The binder covers a mixed surface on a putative zinc ribbon domain-containing protein from Bacteroidota. Part of it is helical, with leucine and methionine side chains bordered by lysines, and part is a cysteine-containing loop near the N-terminus. The binder is a 118-residue nanobody (VHH). All structures and outcomes here come from computation, so every verdict on binding is a prediction, never a measurement.

Target sequence: MKTTDMNICQNCGIPIRSMSDFGTYADGSANTDYCFDCYQDGLFTDHIITLEEKMARNIAIAQKLGMTRSKAHQMAKSKLRGLSRWHKSRKKVSSKKKEQGDT

Starting nanobody: QVQLQESGGGLVQAGGSLRLSCAASGYPFSNLLMGWYRQAPGKEREFVAAIDPIGITAYADSVKGRFTISRDNAKNTVYLQMNSLKPEDTAVYYCAALDVRRASTAYWGQGTQVTVSS

Numbering runs sequentially along each chain, with no antibody scheme applied. Initially, the nanobody's L33, Y37, A96 and L98 gather around target L65, and its F47 and A50 rest against target M67. Nanobody N31 and P53 meet I14 in the target loop, while nanobody D61 and R101 form salt bridges with target K71 and D37, respectively. Each candidate is compared with the parent sequence, meaning the best design up to that point.

The first candidate carries G35F in CDR1, which is predicted to be strongly deleterious. The glycine only grazes target L65, and with phenylalanine there is no reliable model of the complex. A ring might seem a good match for a nearby leucine, but there is probably no room for it.

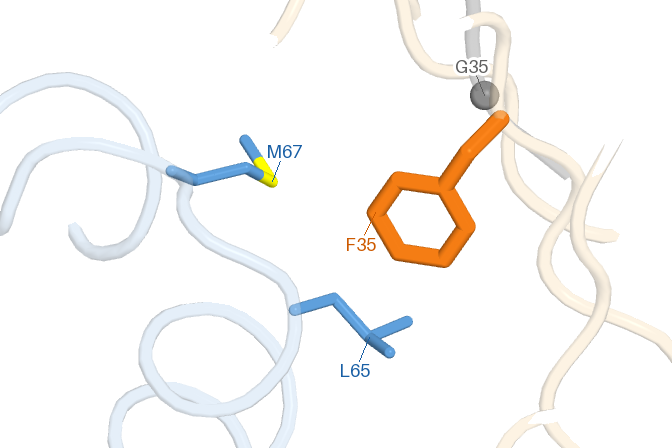
G35F near target L65 and M67, with the old side chain in gray, the new one in orange and target residues in blue. Dashes in these pictures mark polar contacts in a single prediction; the text goes by what most predictions agree on, which may be fewer bonds.

Pairing I51S in CDR2 with V100D in CDR3 is predicted to be neutral. Either residue at 51 just brushes target M75. The aspartate at 100 keeps valine's faint contacts with target I61 and K79 but loses those with C12 and I14. Elsewhere, nanobody D52 gains a salt bridge to target K79, and the backbone of nanobody A103 loses its hydrogen bond to target K64. These changes may offset each other, and the parent sequence stays.

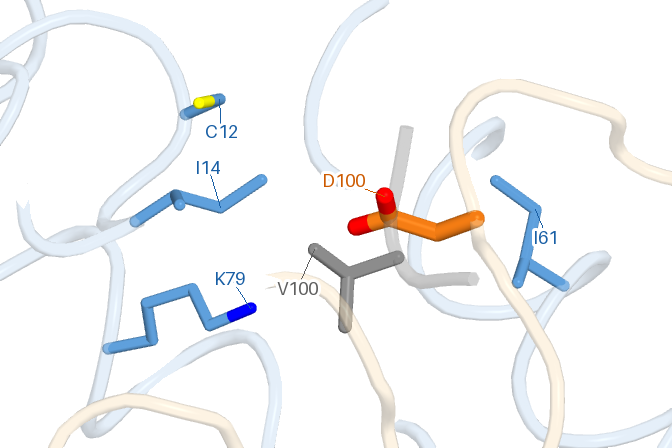
V100D beside target C12, I14, I61 and K79.

T57H, in CDR2, is predicted to be tolerated, without any gain. Threonine has only a glancing contact with target M75, and histidine adds an equally light one with Q74. Nanobody A50 also settles against M75. Position 57 seems too peripheral for this swap to matter, and it is not kept.

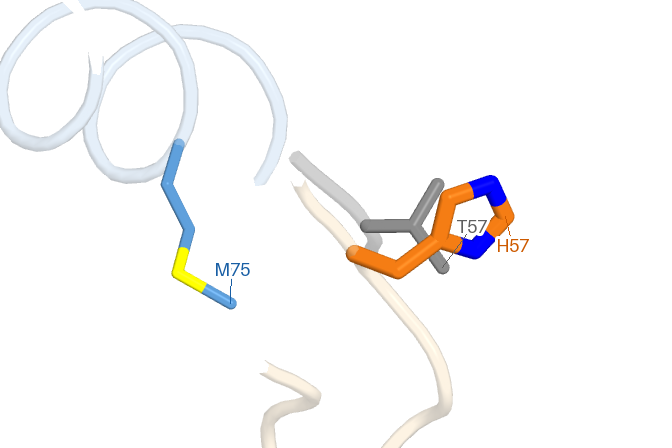
T57H next to target M75.

With S30Y in CDR1, the expected effect is negligible. Serine lies against target P15, while tyrosine reaches both P15 and R17, and the bridge from nanobody D52 to target K79 appears again. The added contact apparently brings little, so serine remains.

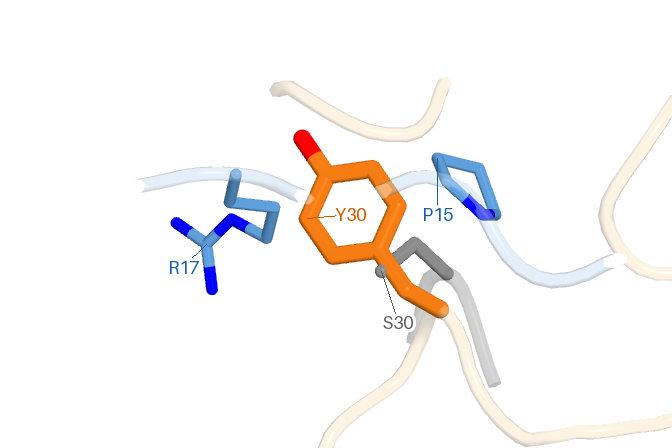
S30Y with target P15 and R17.

The CDR2 combination of I56V and A58Q is predicted to be neutral. Valine preserves isoleucine's packing against target M75, S78 and K79. Glutamine turns alanine's marginal contacts with target M67, K71 and M75 into closer packing and hydrogen-bonds to Q74, while nanobody A50 picks up M75. The contacts do not explain why this richer interface fares no better. Neither mutation is retained.

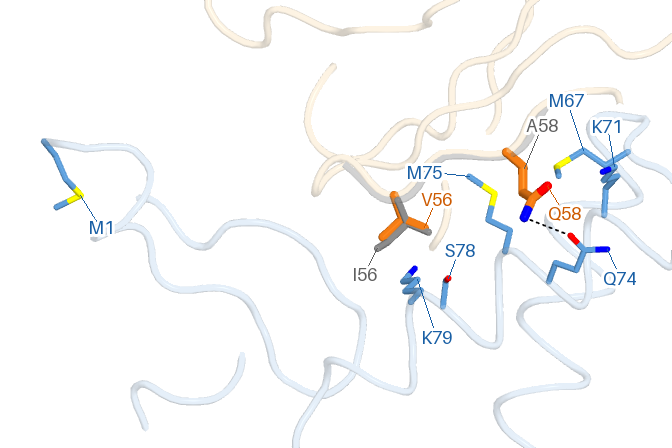
I56V and A58Q among target M1, M67, K71, Q74, M75, S78 and K79.

Back in CDR1, S30D is expected to help. Aspartate keeps serine's contact with target P15 and also lies against R17, forming a salt bridge with it. Tyrosine reached the same arginine without benefit, which suggests that the complementary charge is what counts. This candidate becomes the parent sequence.

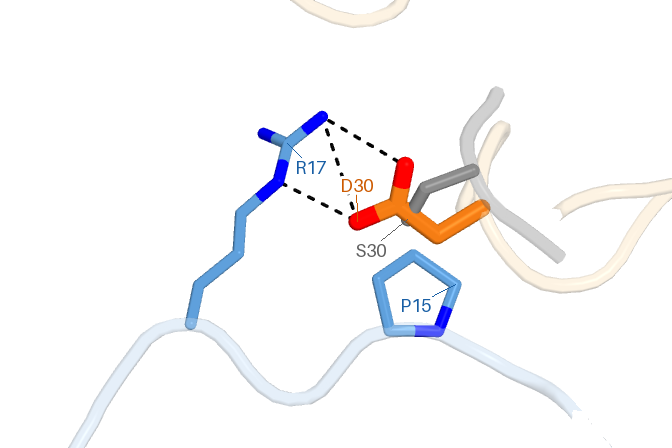
S30D alongside target P15 and R17.

D30N at the same position is expected to hurt. Asparagine still rests on target P15 but loses both the packing and the salt bridge with R17. Because it is almost the same size and shape as aspartate, this is good evidence that the position benefits from negative charge. D30 stays.

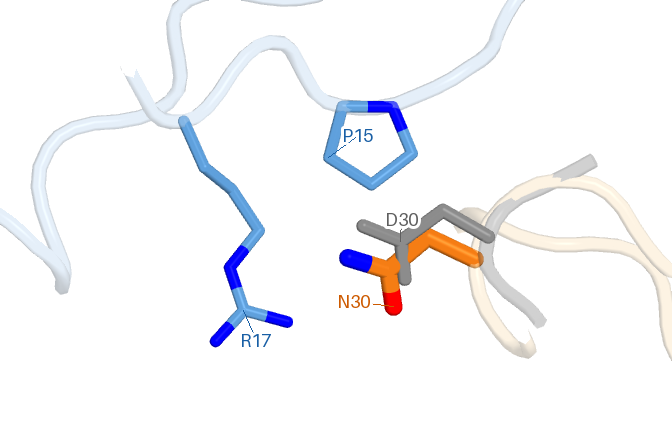
D30N facing target P15 and R17.

The CDR3 double mutation D99L and R101Y is predicted to be severely damaging. In the parent sequence, D99 hardly meets target I61, whereas R101 sits against target C12, forms a salt bridge with D37 and hydrogen-bonds through its backbone to R57. The candidate has no dependable binding pose. Losing the positive charge opposite D37 is a plausible cause, but D99L could also disturb the loop, so neither can be blamed alone.

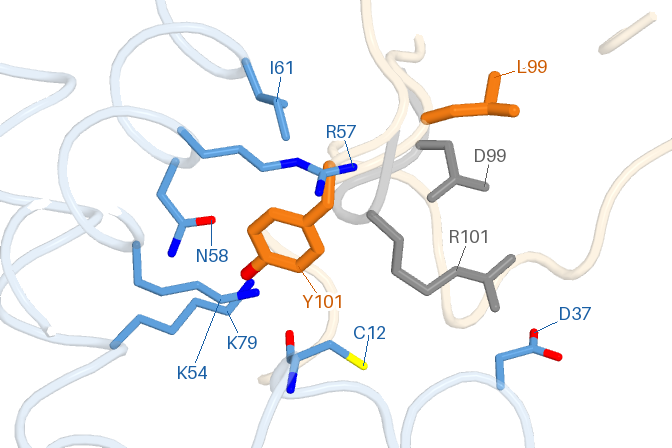
R101Y and D99L, laid onto the parent sequence's pose, with target C12, D37, K54, R57, N58, I61 and K79.

For P53W in CDR2, the prediction is a strongly deleterious effect. The proline nestles against target I14, and with tryptophan the nanobody cannot be placed with confidence. Proline is compact and restrains the backbone, so the substitution may both crowd the target loop and loosen CDR2. It is discarded.

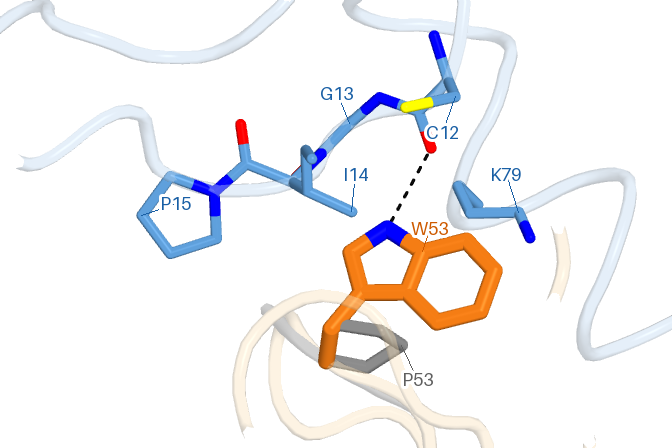
P53W by target C12, G13, I14, P15 and K79.

G35H in CDR1 is expected to hurt badly. In place of glycine's light contact with target L65, there is again no credible complex. A polar ring and a nonpolar ring give the same result, pointing to bulk as the likely problem, although smaller side chains are untested. Glycine is retained.

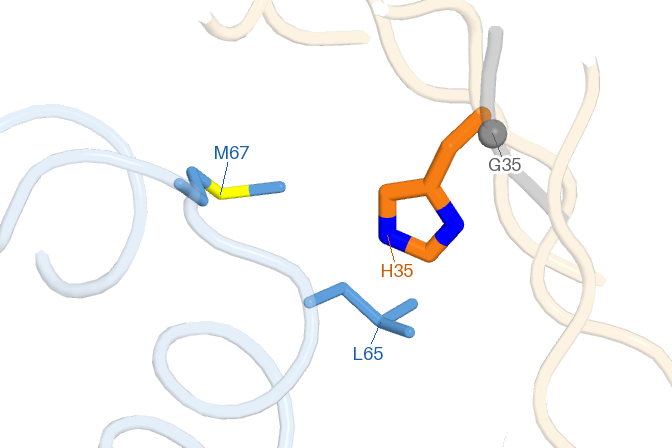
G35H close to target L65 and M67.

I56T, in CDR2, is predicted to be deleterious. The parent's isoleucine packs against target M75 and K79, and threonine touches both plus S78, so lost contacts are not the explanation. Its hydroxyl may be a poor match for methionine and the hydrocarbon stem of lysine. That fits the tolerance of similarly sized valine, though valine came with A58Q. Isoleucine stays.

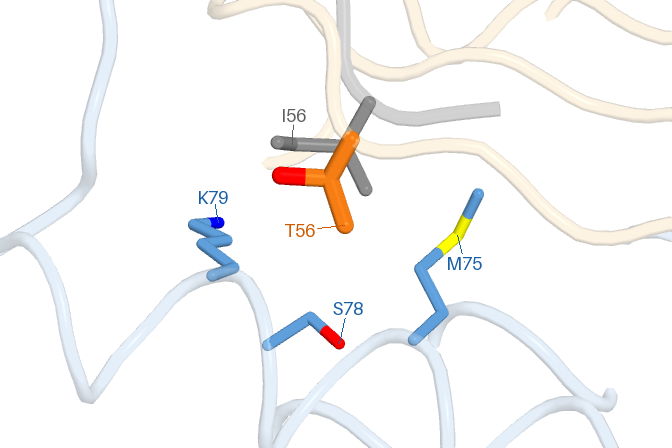
I56T against target M75, S78 and K79.

Combining D52S in CDR2 with T105V in CDR3 is predicted to be highly damaging. Both original residues are on the fringe, D52 near target M75 and K79 and T105 near target K64, yet the candidate yields no trustworthy pose. Such light contacts do not account for so large an effect. Loop shape or the charge near K79 might be involved, but the mutations cannot be separated, and both are dropped.

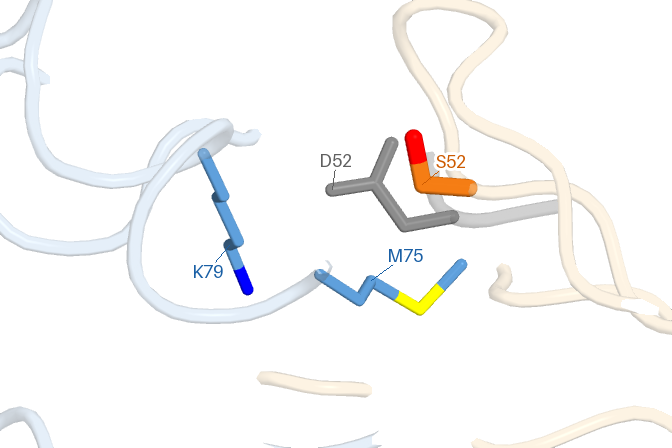
D52S near target M75 and K79.

Together, I54Q in CDR2 and R101K in CDR3 are predicted to be advantageous. Isoleucine contacts target I8, whereas glutamine lies against G13, K79 and L83 and hydrogen-bonds to the K79 backbone, something a purely nonpolar side chain cannot do. Lysine keeps arginine's contact with target C12 and its salt bridge to D37, adds packing on I14 and loses the backbone hydrogen bond to R57. Nanobody D52 also bridges to target K79, though that happens in neutral candidates too. The credit belongs to the pair, and both enter the parent sequence.

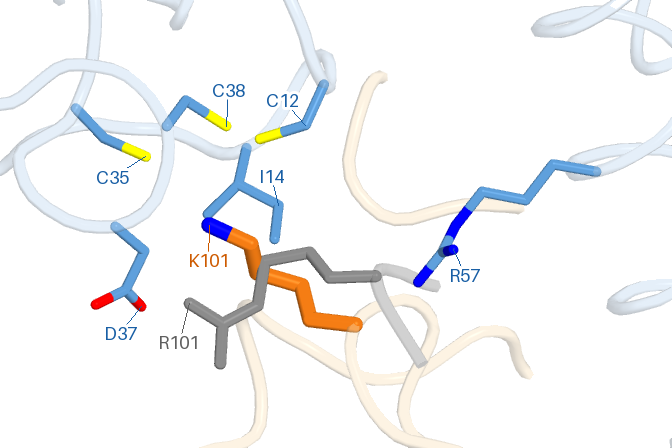
R101K amid target C12, I14, C35, D37, C38 and R57.

L98I, in CDR3, is predicted to be beneficial. In the current parent, leucine contacts target K64 and L65, and isoleucine extends that to I61. The backbone of nanobody K101 also recovers the hydrogen bond to target R57. Isoleucine is similarly hydrophobic but branches closer to the backbone, which may seat CDR3 better against the helix. The mutation is carried forward.

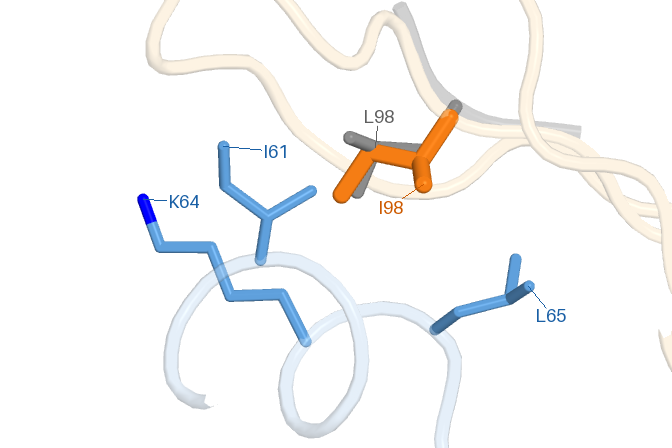
L98I with target I61, K64 and L65.

The CDR3 mutation A103S is predicted to be neutral. Alanine only skims target K64, while serine hydrogen-bonds to it, but the bond from the nanobody K101 backbone to target R57 disappears. This looks like an even trade, and the parent sequence is unchanged.

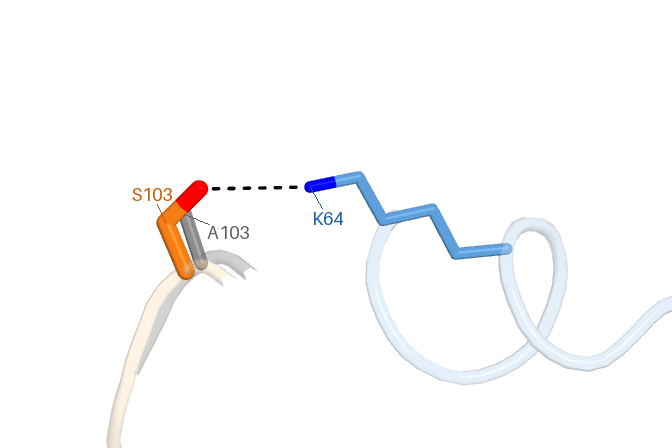
A103S beside target K64.

A106M, also in CDR3, is expected to hurt. Methionine packs against target L65 just as alanine does, but nanobody A96 loses its own contact with L65, and nanobody K101 loses its backbone bond to target R57. The longer side chain probably displaces its neighbors, so alanine is kept.

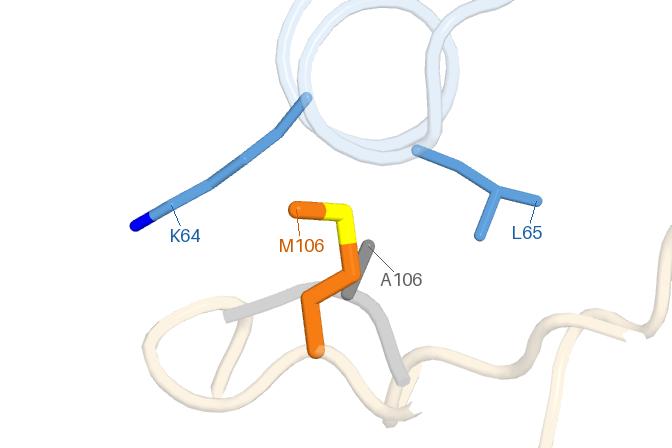
A106M next to target K64 and L65.

The best design overall carries S30D, I54Q, L98I and R101K. It is predicted to be much better than the starting nanobody, although its modelled interface is only moderately confident.

Final nanobody: QVQLQESGGGLVQAGGSLRLSCAASGYPFDNLLMGWYRQAPGKEREFVAAIDPQGITAYADSVKGRFTISRDNAKNTVYLQMNSLKPEDTAVYYCAAIDVKRASTAYWGQGTQVTVSS

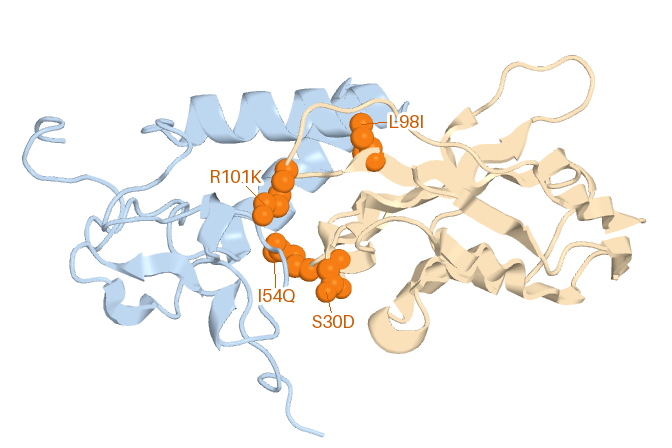
The whole final complex, with the target in pale blue, the nanobody in pale orange and side chains that differ from the start as orange spheres.

For this target, the predictions favor a snug, largely nonpolar center around L65, M67 and M75. The nanobody supplies it with L33, Y37, F47, A50, A58, A96, I98 and A106, with Y37 also hydrogen-bonding to the target L65 backbone. Several of these are never varied, so their role rests on modelled contacts alone. Isoleucine is preferred over leucine at 98, a nonpolar side chain suits 56, and compact P53 sits well against target I14.

Around that center, the predictions favor complementary charges. The clearest case is nanobody D30 opposite target R17. In the final model, nanobody D52 pairs with target K79, nanobody D61 with target K71, and nanobody K101 and R102 with target D37. Nanobody Q54 offers a hydrogen bond to the target backbone, though its benefit is seen only together with K101.

The changes to avoid in the nanobody are rings at 35, tryptophan at 53, methionine at 106, threonine at 56 and loss of the charge at 30, along with the combinations D99L with R101Y and D52S with T105V. Extra contacts at the rim bring no predicted gain in several candidates, so the better prospects are matching the target's charges and refining the shape of side chains already in contact.